User: An arginine on a helix, held between aspartates from an antibody Fv, marks this site on a YCII-related domain-containing protein.

The target sequence is: MKNIFIAVLTYKKSLEEVSKFRPEHLDFLETYYKSGKFIVSGRQTPPEGGIIIANNVTREELESILKEDPFYKNELADFKILEFTPAKYAEEFEKFVK

The starting Fv is: VH: EVQLVQSGAEVKKPGESLKISCKGSGYDFENYFIAWVRQMPGKGLEWMGMIDVGYPYARYSPSFQGQVTISADKSITTAYLQWSSLKASDTAMYYCARNSDQMRGGYDYWGQGTLVTVSS VL: DIVMTQTPLSSPVTLGQPASISCRSSQSLLNKYGNTYLSWLQQRPGQPPRLLIYKVSNRFSGVPDRFSGSGAGTDFTLKISRVEAEDVGVYYCMQAKQYPNTFGGGTKVEIK

Computed backbone of the complex, before any changes:
Amino acid sequence: MKNIFIAVLTYKKSLEEVSKFRPEHLDFLETYYKSGKFIVSGRQTPPEGGIIIANNVTREELESILKEDPFYKNELADFKILEFTPAKYAEEFEKFVK
Amino acid sequence: EVQLVQSGAEVKKPGESLKISCKGSGYDFENYFIAWVRQMPGKGLEWMGMIDVGYPYARYSPSFQGQVTISADKSITTAYLQWSSLKASDTAMYYCARNSDQMRGGYDYWGQGTLVTVSS
Amino acid sequence: DIVMTQTPLSSPVTLGQPASISCRSSQSLLNKYGNTYLSWLQQRPGQPPRLLIYKVSNRFSGVPDRFSGSGAGTDFTLKISRVEAEDVGVYYCMQAKQYPNTFGGGTKVEIK
């Protein structure tokens, strides 16, 4: 059973400022989608920040990866990592928790 | 069934204002970008700008910065392209198209186009 | 701005024969994260554009497999393996590496 990580990003600058770096942020995400480390990501509702869900990493590895995010590098968001062991999940989600 | 339905053709005079619309349906409008693309008669495609509806945040090509306003009203799932003062050179077909984070650069659905004719 | 240059401007093709369209960018479309955002669009006469290919070589849903995209860096190609009557129209490449997104000048494919 793999642990699931949730990175909670909380914006600390205006949405206008954040928006300028969003293309680079999306490219950063694509790198780790390709490597199989990011499962899903999105904007919070309301848009006070974002969420990245990951597996196939250690906590230390994820912390290092998130420092590559343009939102981290440009001080646009604070990052908090939650970690949990999946106890129950939808059938289609099994491939992420093997 | 994703659809982008644009407002109808317009015949205007130089100096008049205009706001054309692009109504999205069949998808979660807030999670997509809407781009506007100009096609002058007999010419190719020109990217004018886009709006990230979720913020919102509008971004413009340098050629169109200050010439038009791109906006959206997510309560009615509609994006807008607006001129404060039309010129004869604004005569063109205008398309809206959507894009998403998942398919960056893949403008997968397009409106039918809005023909704008500006003449004295 | 990234300038996109297409050749040829017109490609008359015999029905059932292949067509090849070239697109060149004024700078590499490979970004620092290893992504290349090059798309191909088709505009049939009297219709809005439609997406054929994204990210160089990915066919959009419902696009026939006779369409294929390839290339890297500054040089990209759209191929139609066997041109059909419905393939008449103007084809555009477009880069989404950076804003503004920019289009090539278009290539008209027509049956001779």

How do they fit together?

Model: That arginine is target R22, numbering each chain sequentially rather than by an antibody scheme. It forms salt bridges with heavy-chain D52 and D101. The heavy chain also reaches target L15, S19 and R43, while the light chain lies along the helix around the target's acidic D27 and E30. All structures and binding effects here are computed predictions, with no experiment to confirm them.

User: What does heavy-chain Y55->M, in CDR-H2, do in the first round?

Model: It scores about level with the starting design, which remains the current lead. The tyrosine rests against target L15, S19, R22 and R43, whereas methionine keeps only R43. The contacts do not explain why the smaller footprint is tolerated.

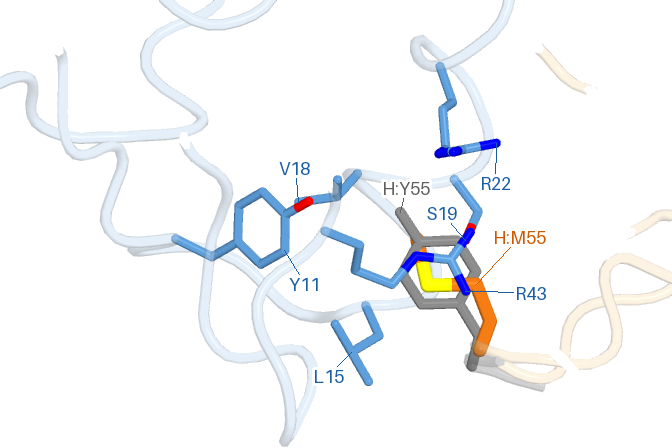
Heavy-chain Y55->M, with the old side chain gray, the new one orange, and target residues including L15, S19, R22 and R43 blue. Only one of the repeated predictions is pictured each time, with dashes for its possible hydrogen bonds; the description keeps to bonds found in a majority of the models.

User: And heavy-chain R59->L, in the same loop?

Model: This substitution is inferior by the score, so arginine stays. R59 donates a hydrogen bond to the backbone of target S19, which a leucine side chain cannot do. That loss is a plausible cause, though the leucine has no reliable modelled placement.

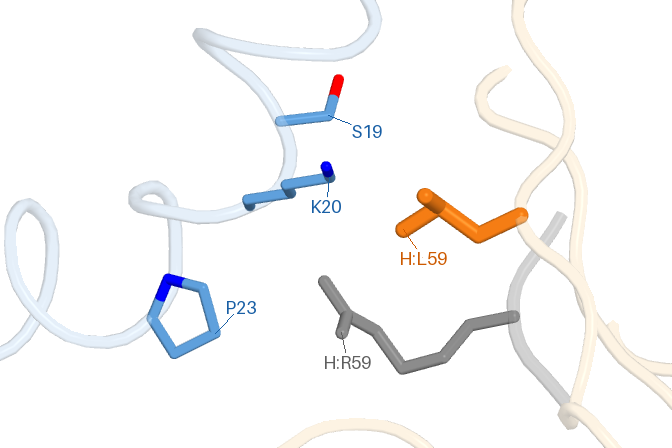
Heavy-chain R59->L beside target S19, K20 and P23.

User: How does heavy-chain D101->S fare in CDR-H3?

Model: It scores below the current lead and is dropped. The aspartate pairs with target R22 and lies against target L26. Serine's position is uncertain, but it is shorter and uncharged, so the missing salt bridge probably matters.

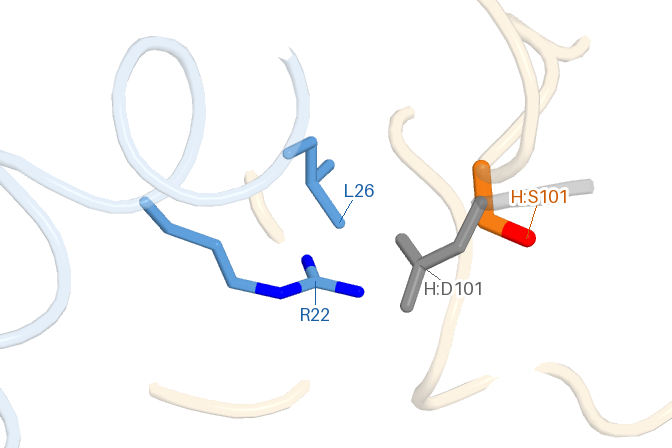
Heavy-chain D101->S with target R22 and L26.

User: What about light-chain Y37->H, in CDR-L1?

Model: The score is essentially unchanged, and tyrosine is retained. Histidine preserves the hydrogen bond to target D27 and also presses against that residue. Across the interface, heavy-chain E30 gains a salt bridge to target R43 while heavy-chain D52 loses its own, among other shifts that may roughly cancel.

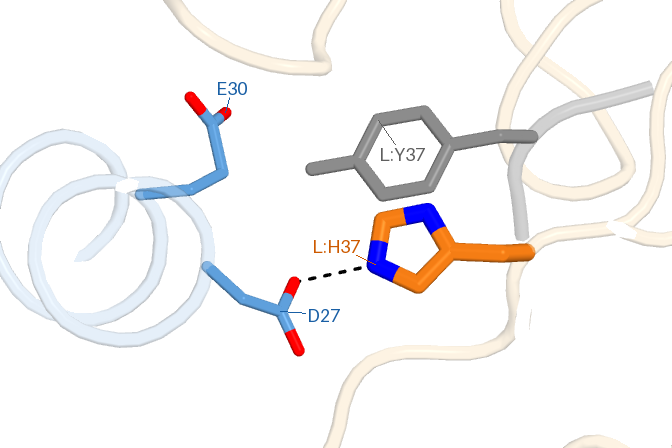
Light-chain Y37->H near target D27 and E30.

User: What happens with light-chain Y33->A, also in CDR-L1?

Model: It roughly ties the current lead and is not adopted. The tyrosine lies against target D27 and F28, with a backbone hydrogen bond to target T31. Alanine instead meets target E30 and makes a backbone hydrogen bond to target K34. Light-chain N31 and Y37 gain hydrogen bonds to target E30, while light-chain K55 loses its salt bridge there. The binder seems to compensate by settling differently along the helix.

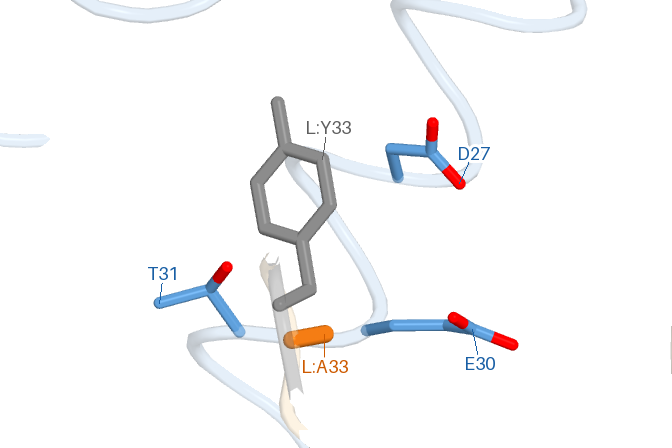
Light-chain Y33->A with target D27, E30 and T31, the old binder overlaid on the new pose.

User: And light-chain N35->L, a little further along?

Model: Leucine scores above the starting design, and this variant becomes the current lead. Asparagine touches target E30 and hydrogen-bonds to target K34. Leucine gives up that bond and nestles against both D27 and E30. Even acidic residues have nonpolar carbons near the backbone, and covering those may be the benefit. Nearby, light-chain Y33 and Y37 gain close contact with target T31 and D27 respectively, and heavy-chain E30 gains a backbone hydrogen bond to target R43.

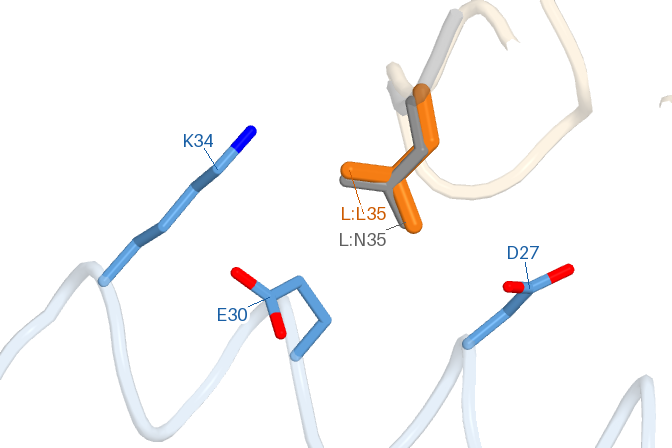
Light-chain N35->L alongside target D27, E30 and K34.

User: How does heavy-chain Y55->W compare?

Model: By the score it is inferior, so tyrosine stays. In the current lead, Y55 hydrogen-bonds to target R22 as well as making its earlier contacts. Tryptophan spreads further, reaching target Y11 and V18, but lacks that bond. Since methionine is tolerated without it, the bond alone is a doubtful explanation, and the bulky, rigid ring may simply fit less comfortably.

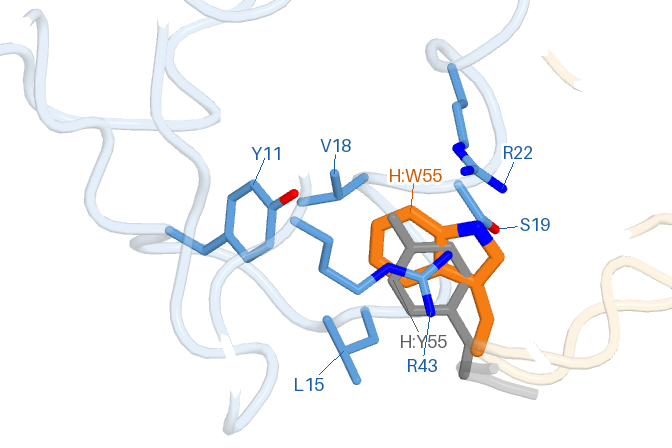
Heavy-chain Y55->W among target Y11, L15, V18, S19, R22 and R43.

User: What comes of heavy-chain F33->Y, in CDR-H1?

Model: This substitution is superior by the score and joins light-chain L35 in the current lead. Phenylalanine only grazes target R22, while tyrosine's added hydroxyl allows a hydrogen bond to it. Heavy-chain Y55 also gains a hydrogen bond to target Y11 and contact with target P47, although heavy-chain E30 loses its bond to target R43 and light-chain Y37 eases off target D27. The likely advantage is another polar partner for R22 with little change in shape.

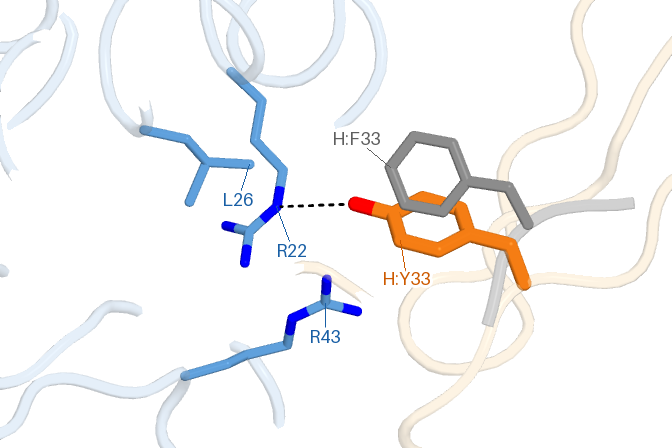
Heavy-chain F33->Y with target R22, L26 and R43.

User: What does a round with heavy-chain Y55->D give?

Model: It scores far below the current lead and is discarded. Tyrosine now hydrogen-bonds to target Y11 and R22 and fits against L15, R22, R43 and P47. Aspartate keeps the L15 contact and forms a salt bridge with R43, but loses the rest. A complementary charge apparently cannot replace a longer, largely nonpolar side chain here, perhaps because stripping water from a carboxylate is costly.

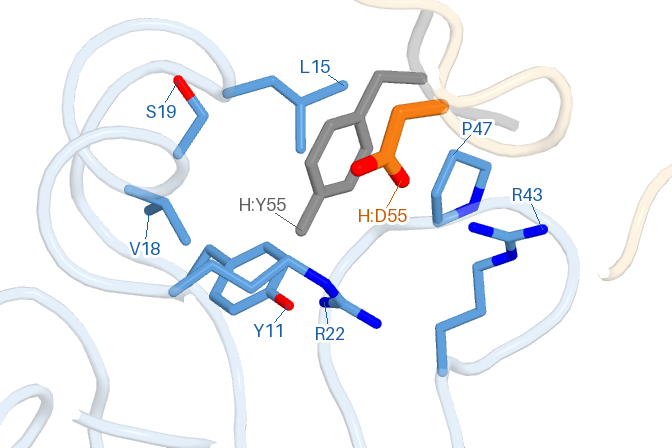
Heavy-chain Y55->D amid target residues including Y11, L15, R22, R43 and P47.

User: And heavy-chain N99->D, in CDR-H3?

Model: The variant scores above the current lead and replaces it. Neither side chain makes a lasting contact with the target, and the only gain is that light-chain Y37 again sits snugly against target D27. An indirect effect on loop shape or charge is possible, but the contacts leave the cause unresolved.

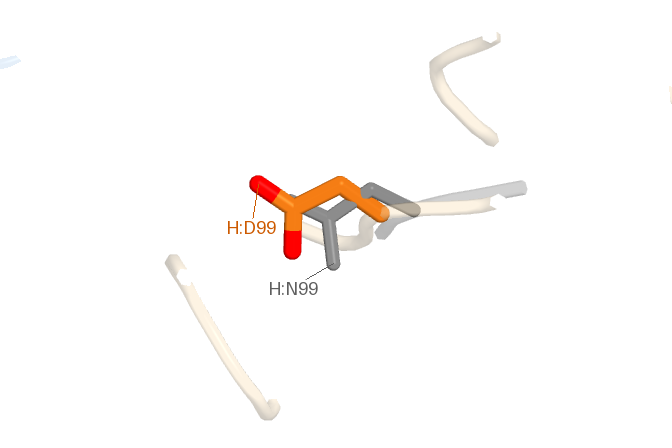
Heavy-chain N99->D, with no target residue near enough to draw.

User: What about light-chain L35->T?

Model: Threonine is inferior by the score, and leucine is carried forward. Threonine hydrogen-bonds to target K34, as does the backbone of light-chain G34, but leucine's contacts with target D27 and E30 vanish, and the neighboring tyrosines fit more loosely. Both asparagine and threonine bond to K34 and trail leucine, which suggests that covering the helix is worth more than that bond.

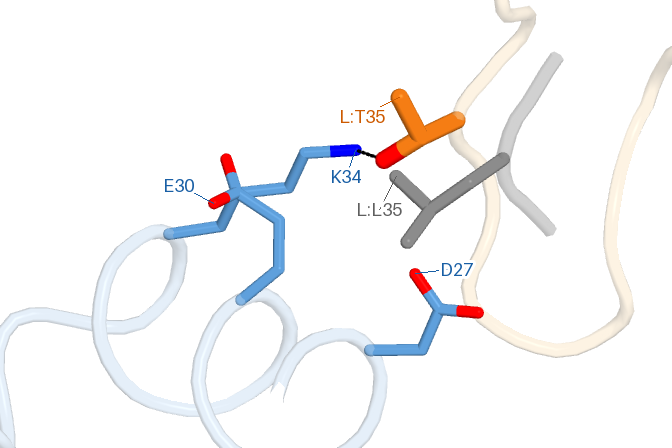
Light-chain L35->T beside target D27, E30 and K34.

User: How does heavy-chain Y32->F do in CDR-H1?

Model: It scores on a par with the current lead, which stands. Neither ring engages the target steadily, so removing the hydroxyl plausibly costs little. Light-chain Y37 loses some contact with target D27, without an evident penalty.

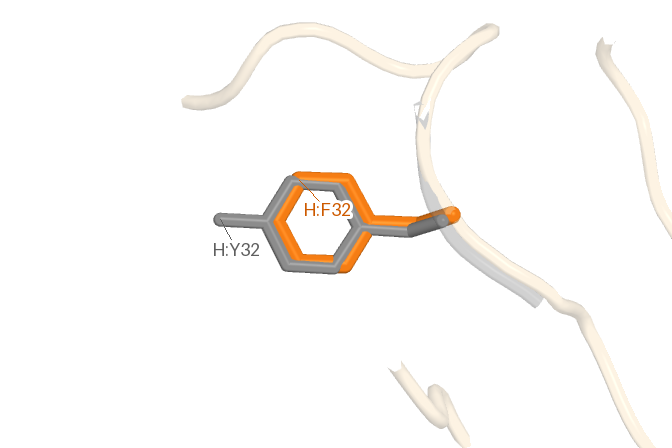
Heavy-chain Y32->F, with no target residue within drawing range.

User: What is the result of heavy-chain R104->Y, in CDR-H3?

Model: It is far inferior by the score, so arginine remains. R104 lies against target P23, hydrogen-bonds to its backbone and forms a salt bridge with target D27. Tyrosine touches target R22, P23 and L26 but makes neither polar interaction. Heavy-chain Y55 also loses its hold on target R22, and light-chain K32 its close contact with target E24. Arginine's reach and positive charge seem hard to replace with aromatic surface.

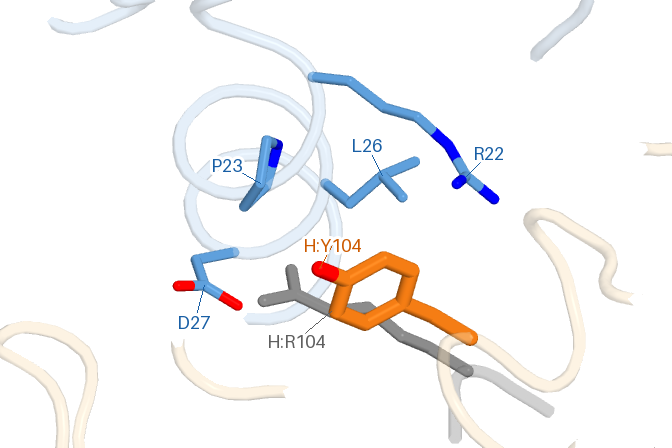
Heavy-chain R104->Y with target R22, P23, L26 and D27.

User: And light-chain Y99->F, in CDR-L3?

Model: The two score about alike, and tyrosine is kept. It rests on target P23, which phenylalanine only brushes. The closeness of that contact appears to matter little.

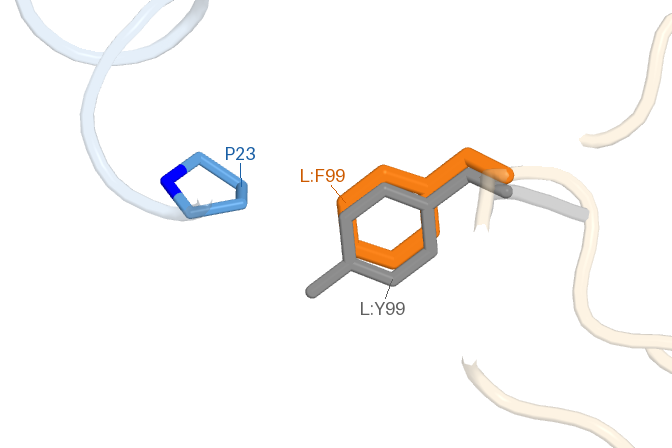
Light-chain Y99->F next to target P23.

User: What does heavy-chain G54->A do in CDR-H2?

Model: It scores neither clearly above nor below the current lead, so glycine stays. Both residues just skim target R43 and P47. There seems to be room for the methyl group, although neighboring heavy-chain Y55 loses its hydrogen bond and contact with target R22.

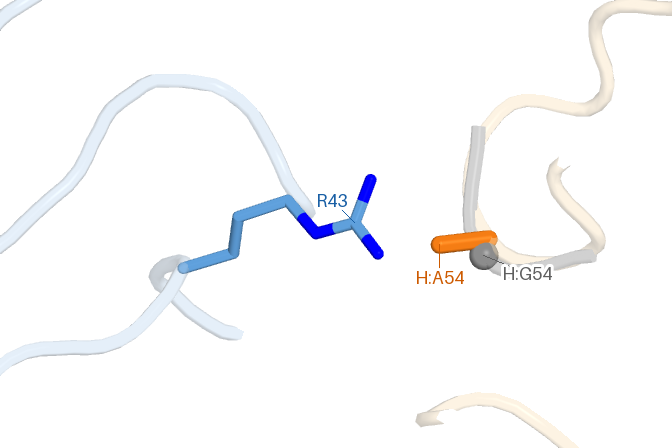
Heavy-chain G54->A near target R43.

User: Which design is best overall, and what does this target want from a binder?

Model: The best combines heavy-chain F33->Y/N99->D with light-chain N35->L. It scores far above the start, and its interface is predicted with moderate confidence.

Its sequence is: VH: EVQLVQSGAEVKKPGESLKISCKGSGYDFENYYIAWVRQMPGKGLEWMGMIDVGYPYARYSPSFQGQVTISADKSITTAYLQWSSLKASDTAMYYCARDSDQMRGGYDYWGQGTLVTVSS VL: DIVMTQTPLSSPVTLGQPASISCRSSQSLLNKYGLTYLSWLQQRPGQPPRLLIYKVSNRFSGVPDRFSGSGAGTDFTLKISRVEAEDVGVYYCMQAKQYPNTFGGGTKVEIK

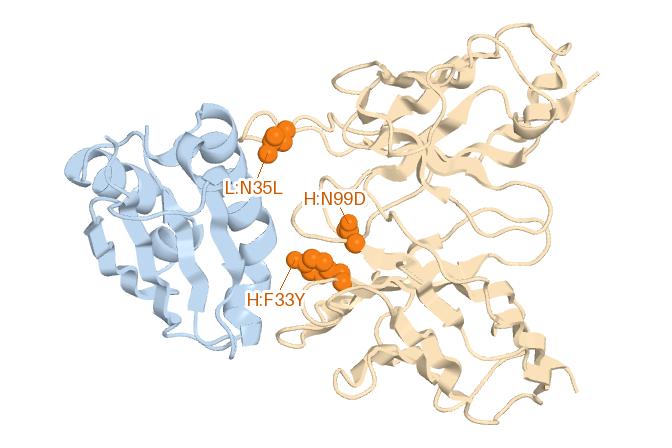
The whole final complex, with the target pale blue, the binder pale orange and side chains that differ from the start as orange spheres.

The predictions favor surrounding target R22 with acidic and hydrogen-bonding partners: heavy-chain D52, D101 and Y33. They favor arginine at heavy-chain 104, bridging target D27 and the P23 backbone, and at heavy-chain 59, reaching the target S19 backbone. Heavy-chain 55 suits tyrosine, with methionine tolerated in the starting design, while light-chain 35 suits leucine laid across target D27 and E30. Aspartate is also preferred at heavy-chain 99, for reasons that remain unclear.

Light-chain 33, 37 and 99 and heavy-chain 32 and 54 accept the substitutions tried without clear gain. The predictions disfavor the uncharged replacements tried at heavy-chain 59, 101 and especially 104, small polar residues at light-chain 35, and tryptophan or, above all, aspartate at heavy-chain 55.